# Side-chain replacements in a minibinder against a PPOX class F420-dependent oxidoreductase

The target is a PPOX class F420-dependent oxidoreductase from unclassified Halobacteriales.

Target sequence: MAEDIPAQYHDLFDEPNFATFATKMPAGTPQQTVVWVDREERESVDRVLVNTERGRQKERNVQRDPLVGVCIIDPEDGYRYVSVRGRVEEVTAEGADDHADMLARQYMDVEEYPSREEEEGDRVVLRVEPLRVTGTESA

Starting binder sequence: MSIREEVIEYLENLLPQVEKPVDIKLVSALLKLSKDPKRTLLFLKFLADQFSHVSEVMKEVSAFLNEKAIEDAQQ

Structure prediction before any mutation:
Amino acid sequence: MAEDIPAQYHDLFDEPNFATFATKMPAGTPQQTVVWVDREERESVDRVLVNTERGRQKERNVQRDPLVGVCIIDPEDGYRYVSVRGRVEEVTAEGADDHADMLARQYMDVEEYPSREEEEGDRVVLRVEPLRVTGTESA
Amino acid sequence: MSIREEVIEYLENLLPQVEKPVDIKLVSALLKLSKDPKRTLLFLKFLADQFSHVSEVMKEVSAFLNEKAIEDAQQ
């Protein structure tokens, strides 16, 4: 069952914070990478969006096993955090270039994602359905 | 000179030396962000890392920022 992201943590996703993104390697061991992230509003349960290049290890990992983790620590308060256990419900190139541009505007104050022409793979959105959401104020 | 001022000076000196359009765009963006105190040195380092797979300049910038972020944390 999906679990919504409590409003008290929305700022951690909506502001340009770096998230740790955990995926499973073929051997089952975790891989953790630092990613850009945002929150997609939905009627019942919001989604976590990660934008990446098709063919990167994290993208290959989620195609094989969609179970993931996302963790954001408040950069202004290292004791405040939100942690999501989730499932990637969709990997899509649809809208991924526009999404990358939007993230570049938020994270870098530039109009467009700056390295698209240097990248070999298409941009894709990893749409994460949150299954469990915990954080500092969960206890 | 503060550590942040050292980072700003490094990027200012680097910008006229880079030639590829992507590197000019990236160094220029990092320089602008470095002047905002809300953007921590660690934030800037992770931002440079985002592009290190397609930019040798960003690999070097990331290494520099990593050293400065460590130095800053020890003060």

All structures and effects on binding are computed estimates, presumably reasonable but never measured.

## 1. F51V

F51V, in binder helix 3, is predicted to make the binder far less sticky toward the target. F51 rests against target W36, M108, Y113, P114 and S115, whereas valine only grazes Y113 and S115. The small side chain probably leaves this pocket underfilled, and gains elsewhere, including a salt bridge from binder K32 to target D109, do not compensate. The starting design remains the reference, the best design so far, on which the next mutant is built.

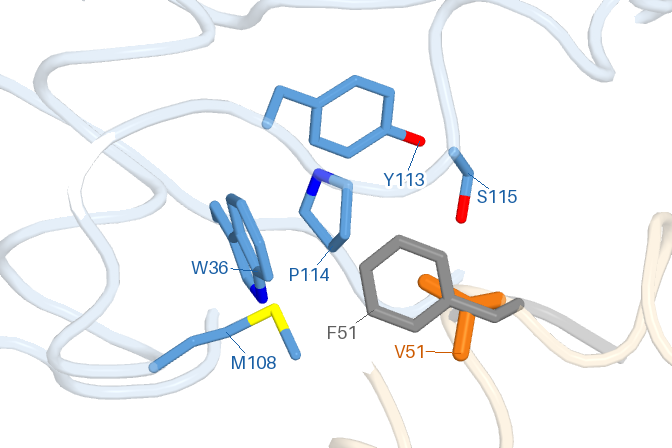
F51V is shown with the old side chain in gray, the new one in orange, and target W36, M108, Y113, P114 and S115 in blue. These views use one predicted model apiece and draw its polar contacts as dashes; the text counts only contacts that most of the models share.

## 2. L26F and L47K

With L26F and L47K, predicted affinity drops sharply. In the reference, L26 in helix 2 touches target P114, and L47 in helix 3 lies against target F18, W36 and M108. The mutant cannot be placed reliably. Burying a lysine charge among nonpolar groups is a plausible cause, but its effect cannot be separated from that of L26F.

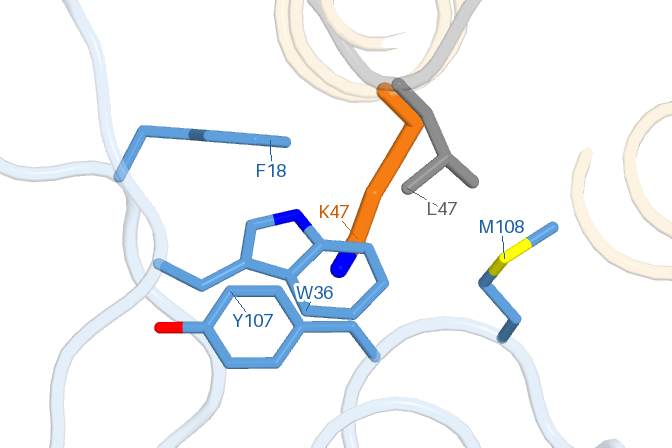
L47K is overlaid on the reference pose beside target F18, W36, Y107 and M108.

## 3. F43Y and H53K

When F43Y and H53K are modeled in helix 3, the complex is stabilized. F43 contacts target P16, F18 and Y107; tyrosine keeps the F18 contact and hydrogen-bonds to the Y107 backbone. H53 hydrogen-bonds to target E53, whereas lysine lies against target R56, despite their like charges. The added hydroxyl seems the likelier benefit, although this mutant does not isolate it. Both replacements enter the reference.

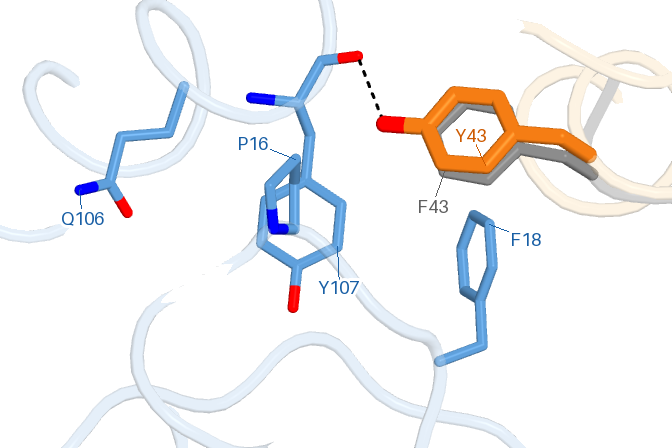
F43Y is shown with target P16, F18, Q106 and Y107.

## 4. R39Y, F46N, S52L and V54S

Under R39Y, F46N, S52L and V54S, predicted binding improves. Binder loop position 39 gives up a hydrogen bond to the target Y107 backbone. In helix 3, N46 keeps target F18 but loses V34, position 52 has no lasting contact before or after, and S54 only brushes target S115, E118 and E119, where valine leaned on E118. Elsewhere, binder K25 gains target P114 and binder L47 gains target Y107. These contacts do not clearly explain the improvement. All four replacements are carried forward.

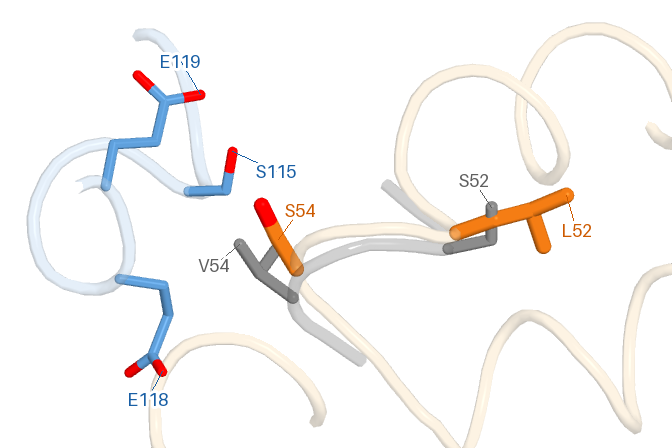
V54S and S52L are shown with target S115, E118 and E119.

## 5. L33V and F51Y

The L33V and F51Y replacements greatly reduce predicted affinity. In the reference, L33 in helix 2 touches target M108, and F51 fills the pocket between target W36 and Y113. No dependable bound arrangement emerges for the mutant. Valine may fall short of M108, or the pocket may not accommodate a hydroxyl.

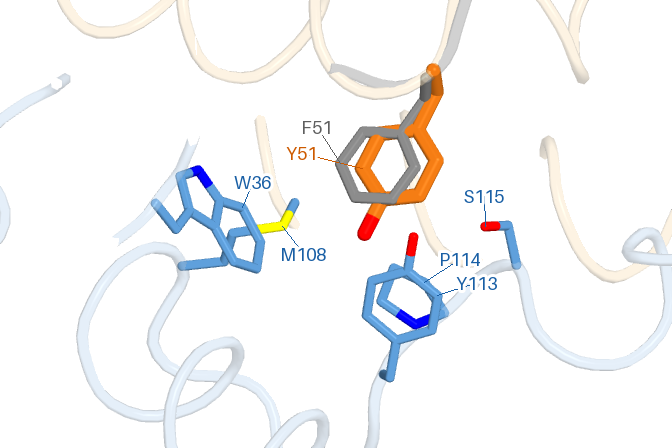
F51Y is overlaid on the reference pose among target W36, M108, Y113, P114 and S115.

## 6. L26Y, L33P, Y43M and N46D

Together, L26Y, L33P, Y43M and N46D are expected to leave the binder much less adherent. The original residues contact target P114, M108, F18 and the Y107 backbone, while the mutant's contacts are unresolved. Proline may disrupt helix 2, and methionine lacks the hydrogen-bonding hydroxyl of Y43, but no single replacement can be blamed.

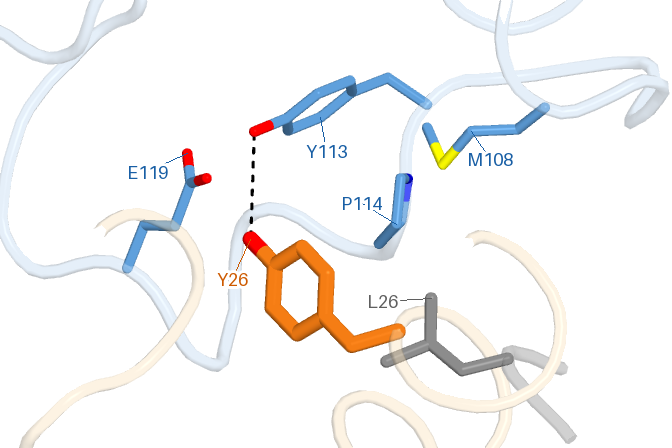
L26Y is shown with target M108, Y113, P114 and E119.

## 7. V22D, K32M, Y43F and K53E

For V22D, K32M, Y43F and K53E, computed affinity falls steeply. In the reference, V22 in helix 2 touches target S115 and E118, binder K32 and K53 form salt bridges with target D109 and E53, respectively, and Y43 bonds to the target backbone. The mutant's placement is uncertain. Removing lysines and adding carboxylates probably suits this acidic surface poorly, and the tyrosine hydroxyl is also lost.

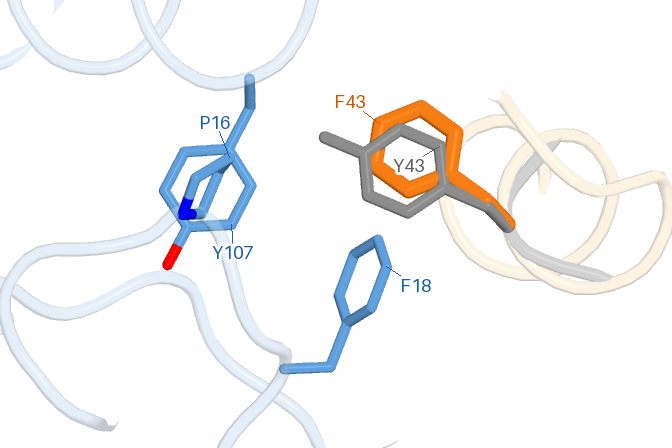
Y43F is overlaid on the reference pose beside target P16, F18 and Y107.

## 8. K20Y, A29T, F51W and S54R

Modeling K20Y, A29T, F51W and S54R gives a strongly destabilized complex. In the reference, loop residue K20 pairs with target E118, A29 in helix 2 skims target M108 and V110, F51 occupies its pocket, and S54 makes only glancing contact. The mutant has no trustworthy binding position. The lost charge pair and an oversized tryptophan are among the possible causes.

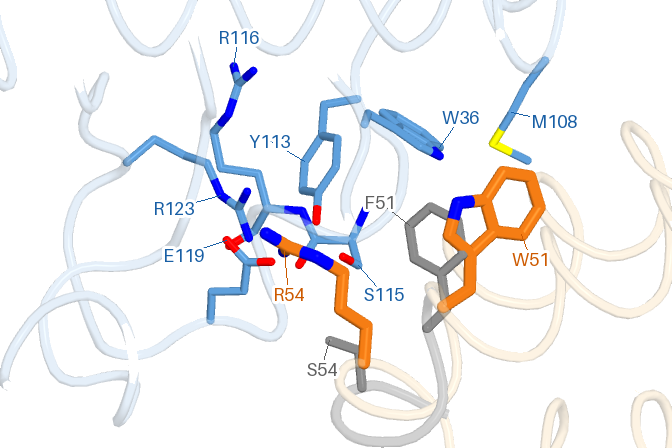
F51W and S54R are overlaid on the reference pose near target W36, M108, Y113, S115 and E119.

## 9. S54R

Under S54R alone, predicted binding is impaired. Serine lightly touches target S115, E118 and E119. Arginine presses against them and forms a salt bridge with target E53, but also approaches the positive target R56. Repulsion, or the cost of ordering a long side chain, may outweigh the added contacts.

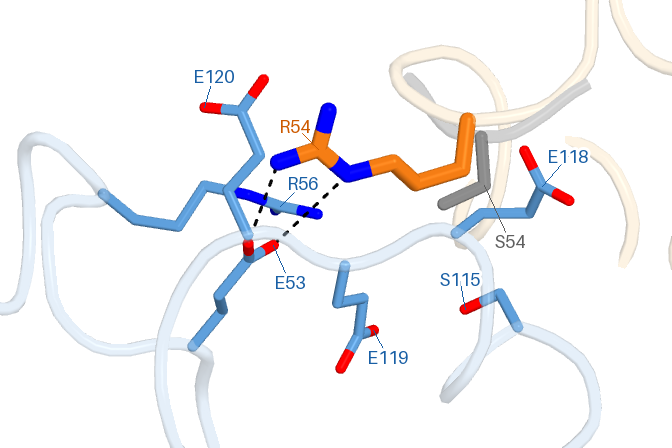
S54R is shown with target E53, R56, S115, E118 and E119.

## 10. K25E

The K25E replacement in helix 2 lowers predicted affinity. Both side chains contact target P114, although binder F51 loses its contact with target S115 in the mutant. The target loop around P114 is rich in acidic residues, so reversing the charge is probably unfavorable even where packing persists.

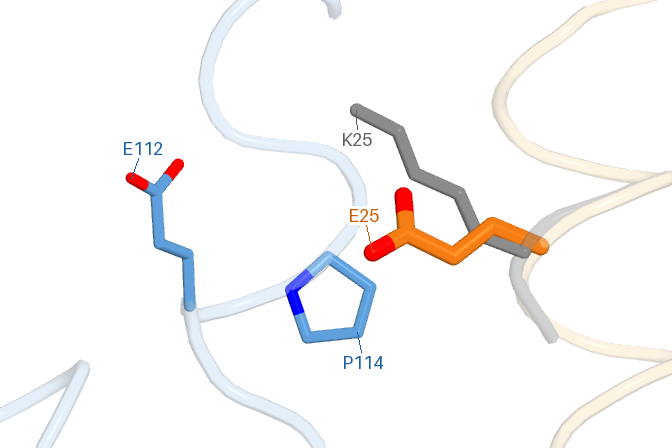
K25E is shown with target E112 and P114.

## 11. L33I, Q50G, F51R and K53R

L33I, Q50G, F51R and K53R are predicted to loosen the binder's hold greatly. In the reference, L33 meets target M108, K53 meets target E53 and R56, and Q50 and F51 both touch target W36, with Q50 also hydrogen-bonding to the target V34 backbone. The mutant yields no credible interface. Glycine removes the Q50 side chain and may weaken helix 3, while arginine brings charge to a largely nonpolar pocket; either could contribute.

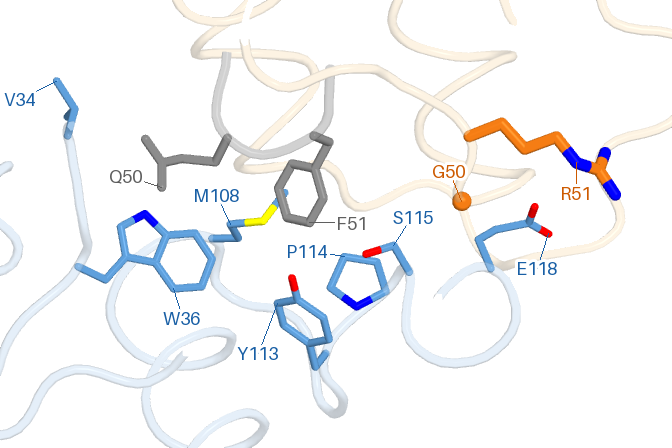
F51R and Q50G are overlaid on the reference pose near target V34, W36, M108 and Y113.

## 12. Y39R and N46A

With Y39R and N46A, predicted affinity goes down. Y39 has no stable target contact, whereas arginine forms a salt bridge with target D109. Binder K32 loses its own bridge to D109, so the new pairing may merely displace the old. Alanine at 46 still touches target F18, as asparagine does. Which replacement causes the decline is unresolved.

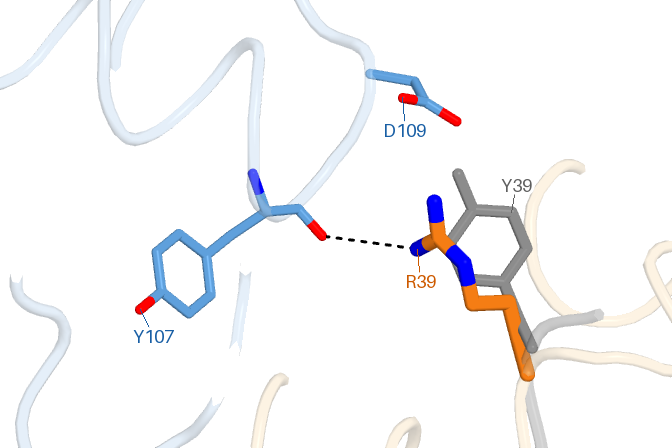
Y39R is shown with target Y107 and D109.

## 13. N46M

When N46M is modeled, the stability of the complex is essentially unchanged. Asparagine and methionine both lie against target F18, which suggests that this contact tolerates polar and nonpolar side chains alike. The reference keeps N46.

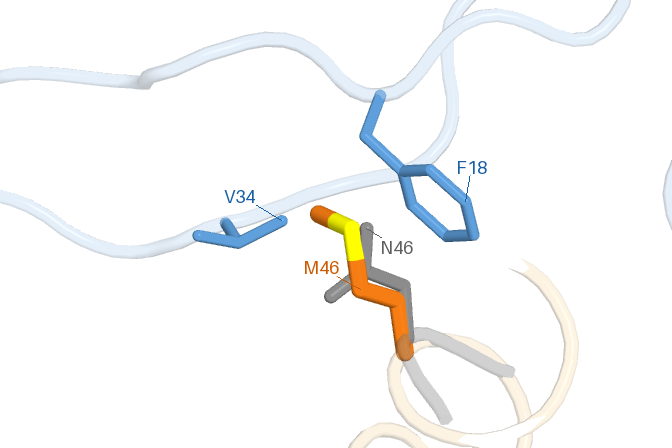
N46M is shown with target F18 and V34.

## 14. Y43F

Under Y43F alone, computed binding weakens. The ring still contacts target F18, but the hydrogen bond to the target Y107 backbone disappears, as does the contact between binder L47 and Y107. Because only the hydroxyl is removed, this result supports a contribution from F43Y to the gain in mutant 3.

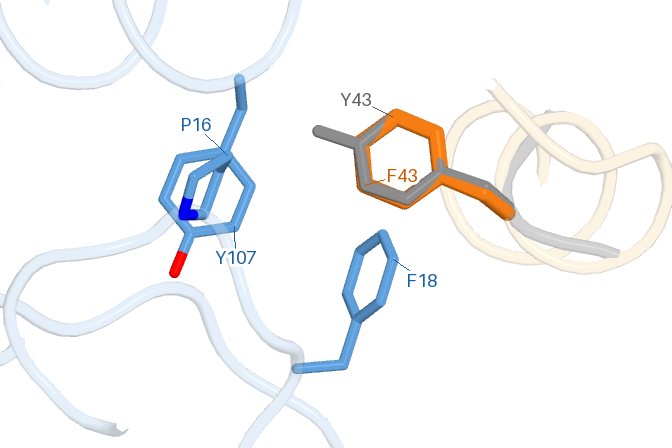
Y43F is shown with target P16, F18 and Y107.

## 15. K25P

The K25P replacement severely reduces predicted affinity. Proline touches target P114 just as lysine does, so the contacts do not explain the loss. Proline lacks the amide hydrogen needed for helical hydrogen bonding and may distort helix 2. Like K25E, it also removes a positive charge beside an acidic target loop.

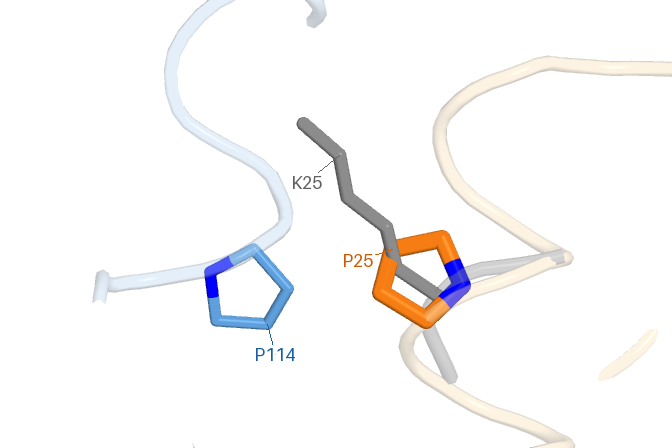
K25P is shown with target P114.

## 16. L47N

L47N is predicted to render the binder stickier toward the target. Leucine makes nonpolar contact with target F18, W36, Y107 and M108. Asparagine stays against F18 and M108 while hydrogen-bonding to W36 and the Y107 backbone, and binder L26 and L30 gain contact with M108. A compact, neutral amide apparently satisfies polar groups within this hydrophobic patch, which the longer, charged lysine of mutant 2 may be unable to do. L47N joins the reference.

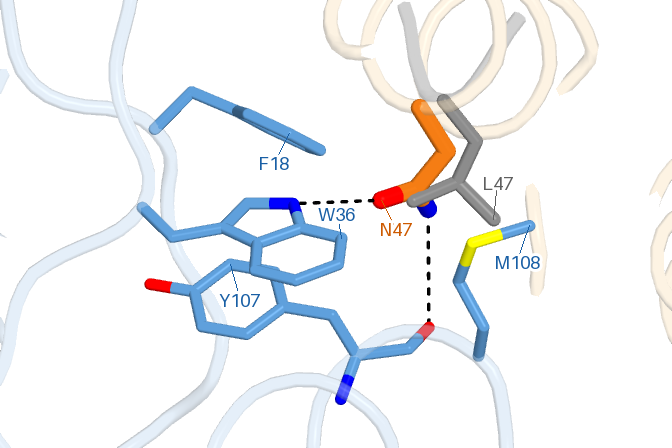
L47N is shown with target F18, W36, Y107 and M108.

## 17. Q50Y and S54R

For Q50Y and S54R, expected affinity is far lower. Tyrosine lies against target V35 and W36 but lacks the glutamine's hydrogen bond to the V34 backbone. S54, which hydrogen-bonds to target S115 in the current reference, gives way to an arginine that again pairs with target E53 close to R56. S54R alone cost less in an earlier reference, so Q50Y may add to the penalty.

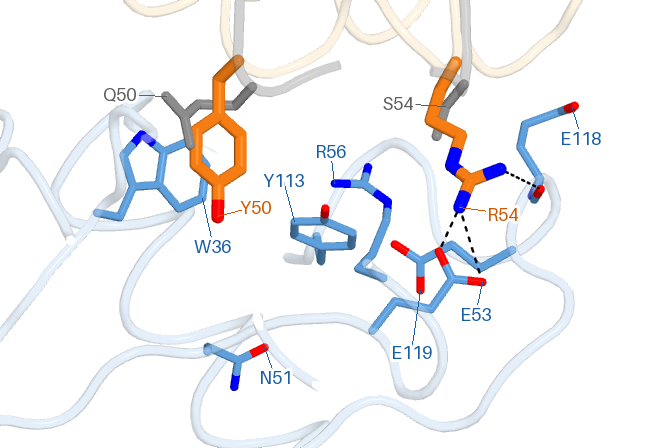
S54R and Q50Y are shown with target W36, E53, R56, E118 and E119.

## 18. N46F and F51S

With N46F and F51S, the modeled complex is greatly destabilized. Phenylalanine at 46 keeps target F18 and regains V34, but serine at 51 gives up the pocket packing and only skims target R56 and Y113. The binder shifts, and its S54 loses the bond to target S115. Loss of the F51 ring is the likelier cause, given the similar result for F51V.

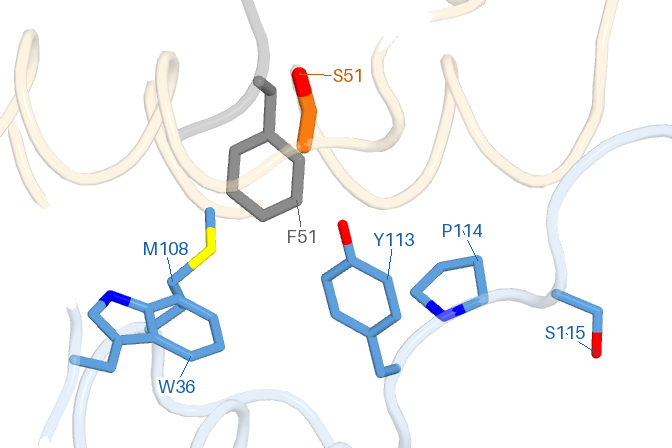
F51S is shown with target W36, M108, Y113, P114 and S115.

## 19. V22R

Under V22R, predicted binding is impaired. Valine sits against target S115 and E118. Arginine keeps E118 and forms a salt bridge with target E119, but leaves S115, and the hydrogen bond from binder S54 to S115 is also lost. The close fit around S115 appears to be worth more than the added charge pair, and the reference keeps V22.

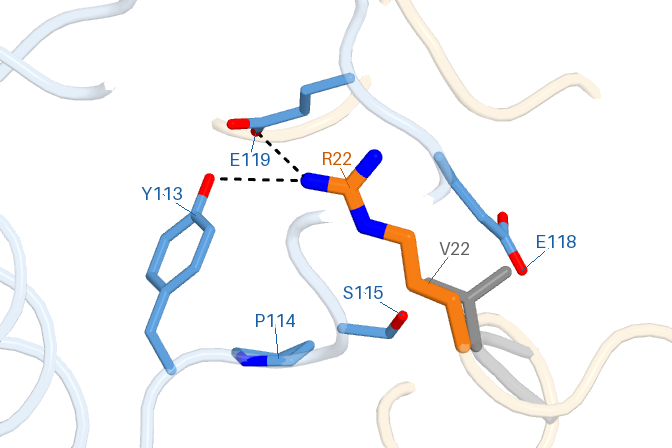
V22R is shown with target Y113, P114, S115, E118 and E119.

## Final design and target preferences

The best design is mutant 16, which carries R39Y, F43Y, F46N, L47N, S52L, H53K and V54S and is predicted to bind far better than the starting design.

Final binder sequence: MSIREEVIEYLENLLPQVEKPVDIKLVSALLKLSKDPKYTLLYLKNNADQFLKSSEVMKEVSAFLNEKAIEDAQQ

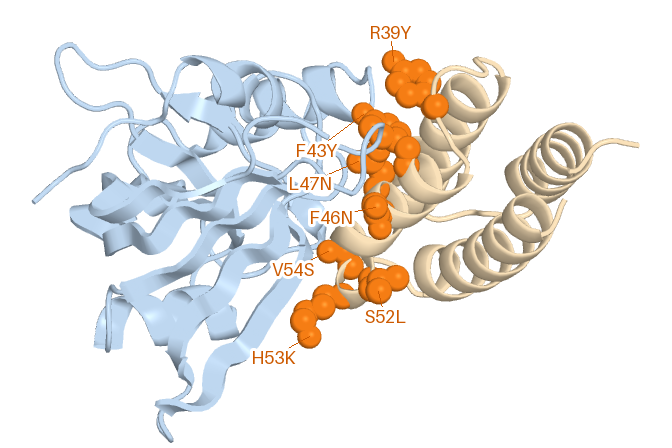
The final complex is shown with the target in pale blue, the binder in pale orange, and side chains that differ from the start as orange spheres.

The predictions favor a binder whose helices 2 and 3 cover the target patch formed by F18, W36, Y107, M108, Y113 and P114. Phenylalanine at binder position 51 appears to be the anchor: every mutant that replaces it fares far worse, although only valine is tested alone. Nearby, neutral hydrogen-bonding side chains are favored, namely tyrosine at 43, asparagine at 47 and, on less direct evidence, glutamine at 50. Binder leucines 26, 30 and 33 cover target M108, while position 46 accepts asparagine or methionine.

Along the acidic target loop, the predictions favor compact residues at binder positions 22 and 54 (valine and serine) and lysine at 25, with binder K32 pairing with target D109. They disfavor shrinking F51, removing the Y43 hydroxyl, placing glutamate or proline at 25, and introducing arginine at 22 or 54, even though it forms a new salt bridge.